# An antibody Fv against a Streptosporangiaceae BON domain-containing protein

The starting design was an antibody Fv that sat across two helices and a loop of a BON domain-containing protein from Streptosporangiaceae. All structures were predicted, and effects on binding were computed from them rather than measured.

Target: METPQYVAARVQRALAEDDRTNELGIRVDVRGDQVYLRGQVPCDERRHLIEAVAREAAPGLTVHNEIRLLEVHEPGEEEHL

Starting design: VH: QVQLQQSGPELVRPGASVKISCKASGYISPLAWMNWVKQRPGQGLEWIGWIDPLFGMTKYNEKFKGKATLTVDKSSSTAFMQLSSLTSEDSAVYFCATSHRSVIDYWGQGTTVTVSS VL: DIVMTQAAFSNPVTLGTSASISCRSSKSLLRLFGIQRLYWYLQRPGQSPQLLIYRGSNRFSGVPDRFSGSGSGTDFALRISRVEAEDVGVYYCGQNAESPYTFGTGTKLELK

Numbering is sequential along each chain. Binder residues carry H: (heavy) or L: (light), and target residues have no prefix. The light chain covered the helix from Q12 to E17, while CDR-H1 and CDR-H2 surrounded loop residue R20 and reached the helix from E45 to A57. CDR-H3 engaged the acidic E17, D19 and E56.

## The heavy-chain loops and the CDR-L1 edge

The first variant combined H:L31N and H:H100R. H:L31 had rested against A52, V53 and E56 and made a backbone hydrogen bond to R20, while H:H100 had hydrogen-bonded to E56. Predicted binding was greatly reduced. The complex could not be modelled reliably, so no contacts explained the loss, and the starting design remained the working design.

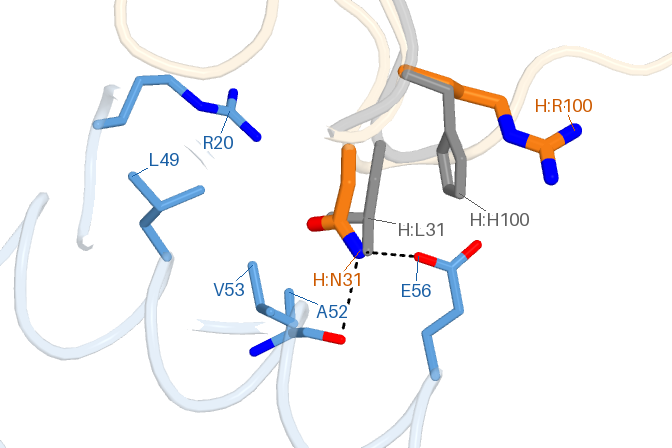
H:L31N and H:H100R near R20, A52, V53 and E56, with old side chains gray, new ones orange and target residues blue. Here and below, any dashes link polar atoms that lie close in one sampled model; the text counts only contacts that most of the models share.

Next came H:F55Y, H:S102K and L:R55K. H:F55 had lain against E45, H48 and L49, H:S102 had hydrogen-bonded to D19 and the E17 backbone, and L:R55 had formed a salt bridge with E17. The set was predicted to impair binding severely and was dropped. No dependable pose emerged, though lysine may have been too long for the serine's site.

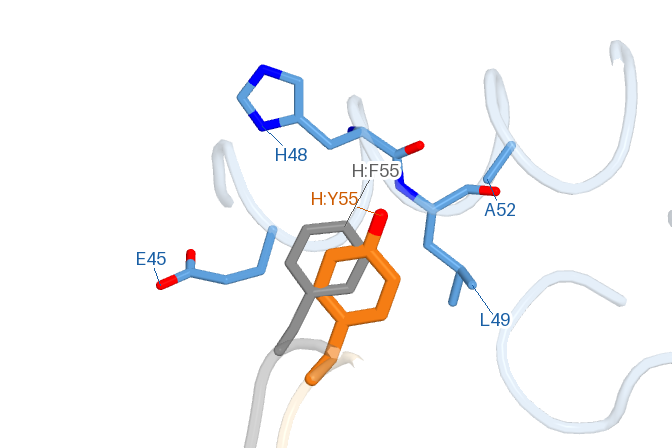
H:F55Y beside E45, H48, L49 and A52.

H:D52G replaced an aspartate that had formed a salt bridge with R20. Predicted affinity was lower, so the aspartate stayed. Glycine only grazed E45, and hydrogen bonds from H:S29 to E56 and from H:S102 to the E17 backbone disappeared, although L:F33 gained packing against R13. Removing the countercharge to R20 was the likely cost.

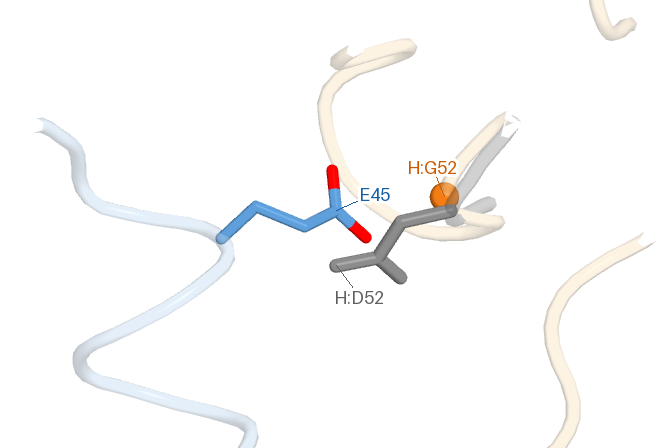
H:D52G near E45, with the old binder laid onto the new pose.

H:M57E was paired with L:F33L. The methionine had touched R20 and R46, while the phenylalanine had touched Q12 and A16 and made a backbone hydrogen bond to R13. Predicted binding was improved, and this became the working design. H:E57 formed a salt bridge with R46, L:L33 kept the old contacts and added packing against R13, and L:L32 reached A16. Charge pairing, a closer fit to the helix, or both could have helped.

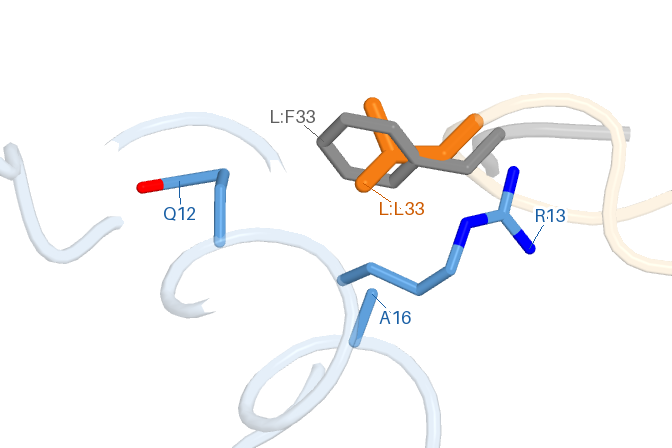
L:F33L beside Q12, R13 and A16.

H:D52R and L:L33T changed the salt-bridge partner of R20 and the leucine lying over Q12, R13 and A16. The pair was predicted to destabilize the complex greatly and was set aside. The binding geometry was uncertain, but repulsion between the new arginine and R20 was a plausible contributor.

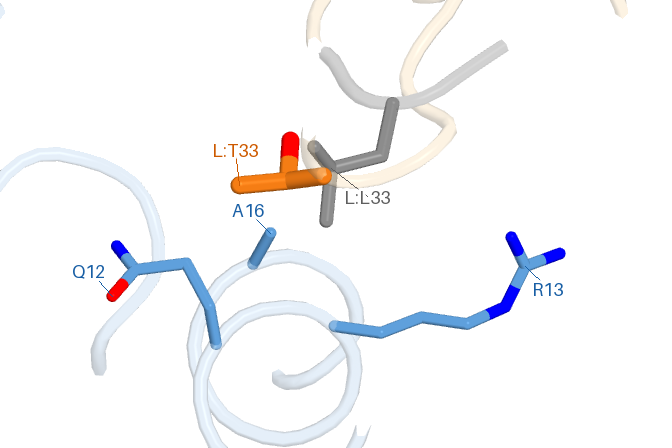
L:L33T beside Q12, R13 and A16.

## Around the target loop at D19 and R20

H:W33L exchanged a tryptophan that had leaned on D18 and R20. Predicted affinity was higher, and the edit was carried forward. Leucine touched only R20. H:S102 gained packing against D19 but lost its bond to the E17 backbone, and H:D52 kept its salt bridge to R20 while losing packing there. The smaller side chain may have let the loop settle, though the contacts did not clearly explain the gain.

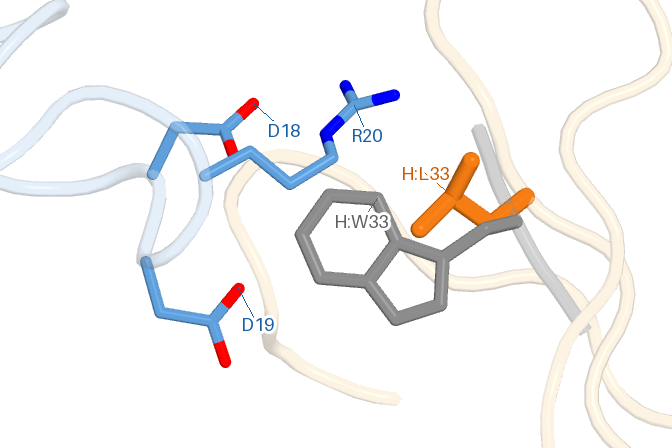
H:W33L beside D18, D19 and R20.

H:S102P replaced a serine that had hydrogen-bonded to both the side chain and backbone of D19. Predicted binding was sharply reduced, and serine was retained. Proline still touched D19, and L:R37 gained packing against E17, but the serine's hydrogen bonds were gone. Proline has neither a hydroxyl nor a backbone NH to donate, which probably accounted for the loss.

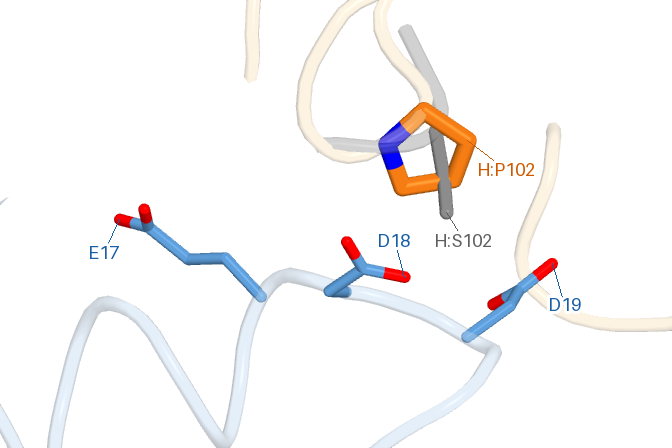
H:S102P beside E17, D18 and D19.

## The rim and the helix carrying A16 and E17

One variant joined H:F55H, L:L32I and L:N96S. H:F55 had contacted E45, H48 and L49, L:L32 had touched A16, and L:N96 had only brushed D19. Together they were predicted to stabilize the complex, and all three entered the working design. H:H55 made no consistent target contact, L:I32 still met A16, and L:S96 stayed marginal to D19. These contacts left the gain unexplained, but suggested that the phenylalanine's packing was dispensable.

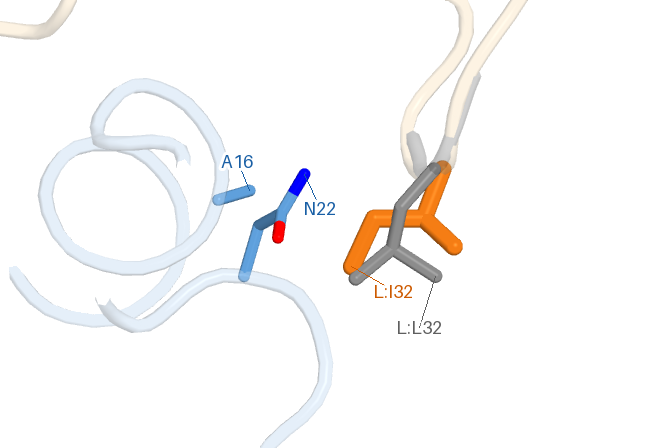
L:L32I near A16 and N22.

H:R101K and L:R37K exchanged two arginines for lysines. H:R101 had touched A14 and formed salt bridges with E17 and E56, while L:R37 had touched D19 and hydrogen-bonded to the A16 and E17 backbones. Predicted affinity was much lower, and both arginines stayed. H:K101 held only E17, and H:H100 lost its packing against E56. L:K37 gained a salt bridge with D19 but lost the bond to A16. Charge alone seemed insufficient, perhaps because arginine's broad guanidinium group can engage several partners at once.

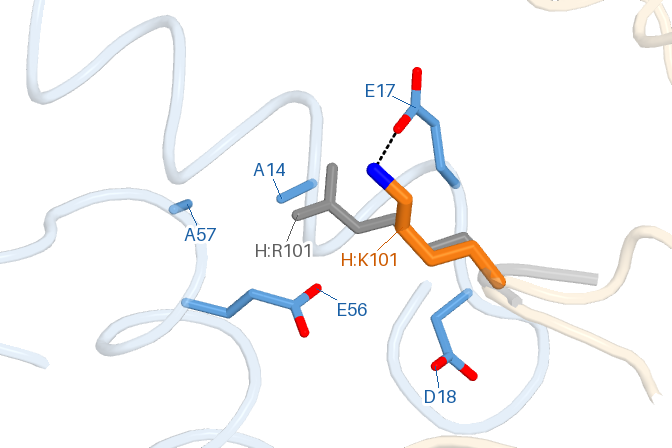
H:R101K among A14, E17, D18, E56 and A57.

L:I35D put an aspartate where isoleucine had rested on A16 and E17. The edit was predicted to impair binding and was not kept. Aspartate scarcely reached R13 and E17, and L:I32 lost contact with A16. Nearby, H:S102 traded packing on D19 for a bond to the E17 backbone, while L:R37 traded its bond to that backbone for a salt bridge with D19. Lost nonpolar packing and a like charge near E17 were the likely causes.

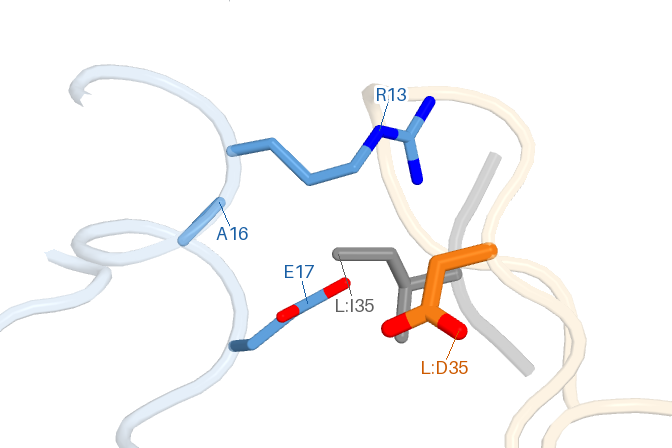
L:I35D beside R13, A16 and E17.

## The span from E17 to E56

H:S29N, H:L33F and L:Y101R were made together. H:S29 had hydrogen-bonded to E56, H:L33 had touched R20, and L:Y101 had both packed against and hydrogen-bonded to D19. Predicted binding was greatly reduced, leaving the working design as it was. H:N29 and H:F33 kept their predecessors' contacts, L:R101 replaced the tyrosine's contacts with a salt bridge to D19, and H:H100 lost packing against E56. Losing the tyrosine ring or restoring bulk beside R20 may have hurt, but the variant could not separate the edits.

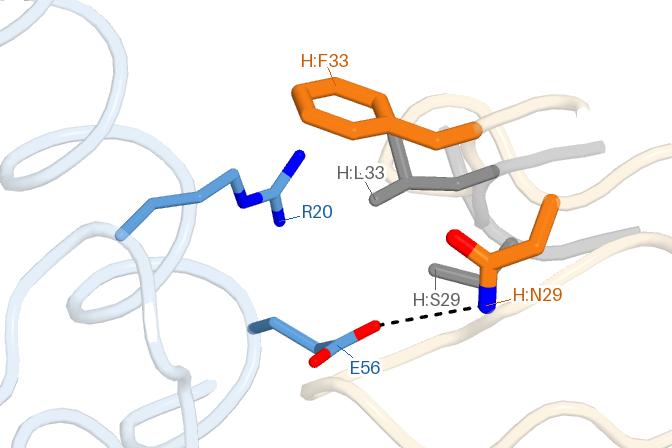
H:L33F and H:S29N with R20 and E56.

Another variant carried H:L31F, H:W50E and H:R101W. H:L31 had covered A52, V53 and E56, H:W50 had lain against R20, and H:R101 had bridged E17 and E56. The combination was predicted to destabilize the complex severely and was discarded. With no trustworthy pose, crowding by the new rings and loss of the arginine's salt bridges remained only possible reasons.

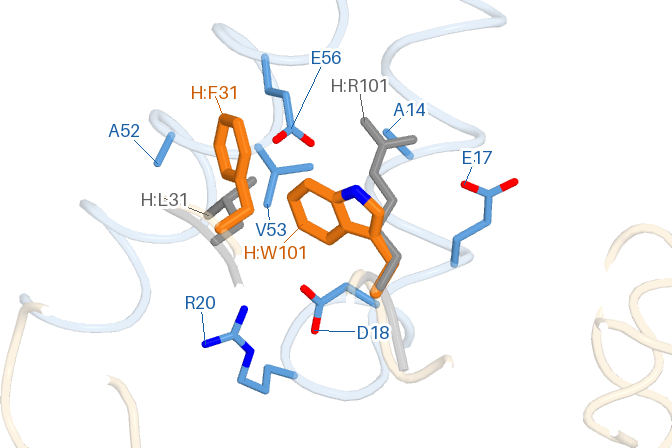
H:R101W and H:L31F near E17, R20, V53 and E56, with the variant laid onto the earlier design's pose.

H:E57R, H:H100G and H:R101K altered, respectively, the salt-bridge partner of R46, a hydrogen-bond partner of E56 and the link between E17 and E56. Predicted affinity was far lower, and none was adopted. The binder could not be placed with confidence. A positive charge facing R46 and a weaker hold on E56 might both have contributed.

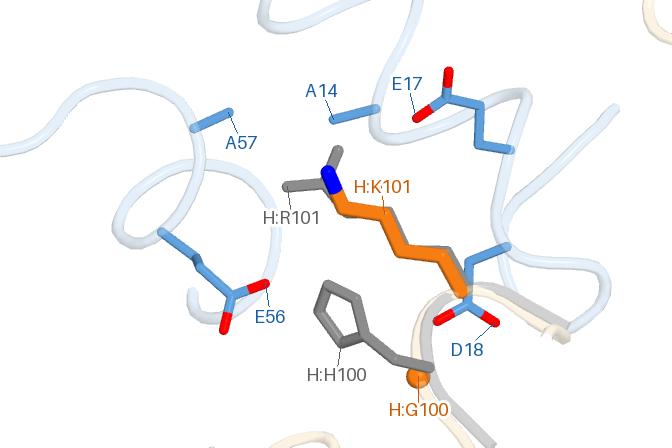
H:R101K and H:H100G among A14, E17, D18, E56 and A57.

H:R101H was combined with L:I35W. Both original residues had touched E17, with the arginine also reaching A14 and E56 and the isoleucine reaching A16. The pair was predicted to impair binding strongly and was dropped. The new contacts were unresolved, but histidine, shorter and mostly neutral, seemed unlikely to span the two glutamates.

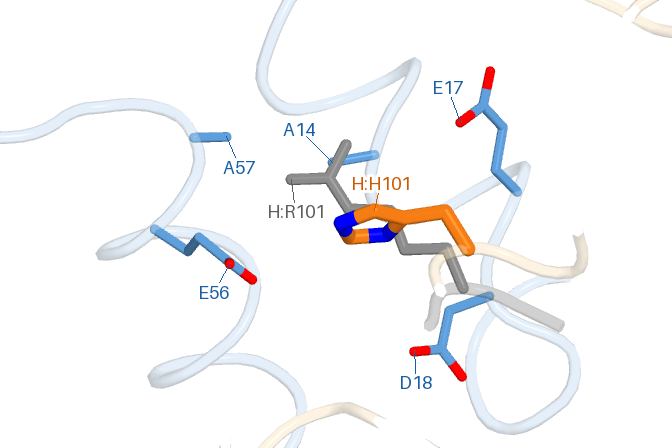
H:R101H among A14, E17, D18, E56 and A57.

H:R101W and L:R37M replaced the arginine between E17 and E56 and the one bonded to the A16 and E17 backbones. Predicted binding was much reduced, and neither edit was kept. No reliable arrangement was found, though removing two positive charges from this acidic surface was a likely cause.

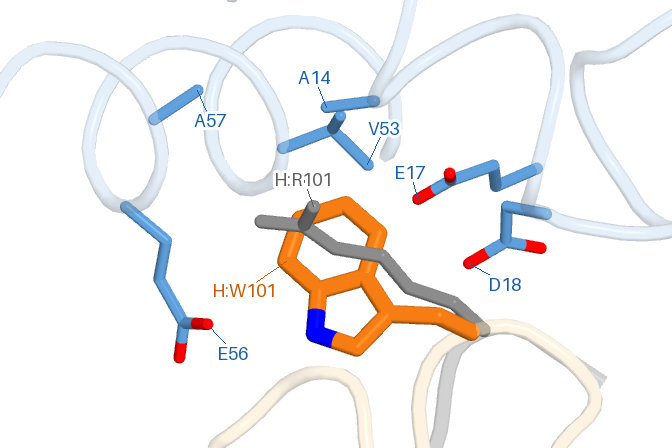
H:R101W among A14, E17, V53 and E56.

## The whole interface

The best design overall carried H:W33L, H:F55H, H:M57E, L:L32I, L:F33L and L:N96S. Its predicted binding was greatly improved over the start, and its interface was modelled with confidence.

Final design: VH: QVQLQQSGPELVRPGASVKISCKASGYISPLALMNWVKQRPGQGLEWIGWIDPLHGETKYNEKFKGKATLTVDKSSSTAFMQLSSLTSEDSAVYFCATSHRSVIDYWGQGTTVTVSS VL: DIVMTQAAFSNPVTLGTSASISCRSSKSLLRILGIQRLYWYLQRPGQSPQLLIYRGSNRFSGVPDRFSGSGSGTDFALRISRVEAEDVGVYYCGQSAESPYTFGTGTKLELK

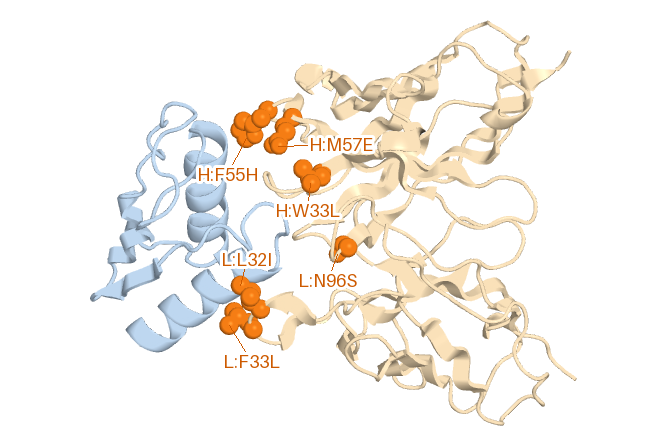
The final complex, with the target pale blue, the binder pale orange and side chains that differ from the start as orange spheres.

The predictions favored a binder that met E17, D19 and E56 with arginines and hydrogen-bond donors. H:R101 linked the two helices, L:R37 and L:R55 held the E17 region, H:S102 and L:Y101 bonded to D19, and H:S29 and H:H100 bonded to E56. Of these, only H:S102 was edited alone, although every variant replacing H:R101 had much lower predicted affinity.

At the target's basic residues, the predictions favored acidic partners: H:D52 for R20 and, on the evidence of a paired edit, H:E57 for R46. Medium-sized aliphatic side chains suited the packing sites, with H:L31 over A52 and V53, H:L33 joining H:W50 against R20, and L:I32, L:L33 and L:I35 around A16. The predictions argued against removing the countercharge to R20, giving up the serine's hydrogen bonds to D19, replacing the central arginines even with lysine, putting an acid beside E17, or keeping a bulky ring at H:33.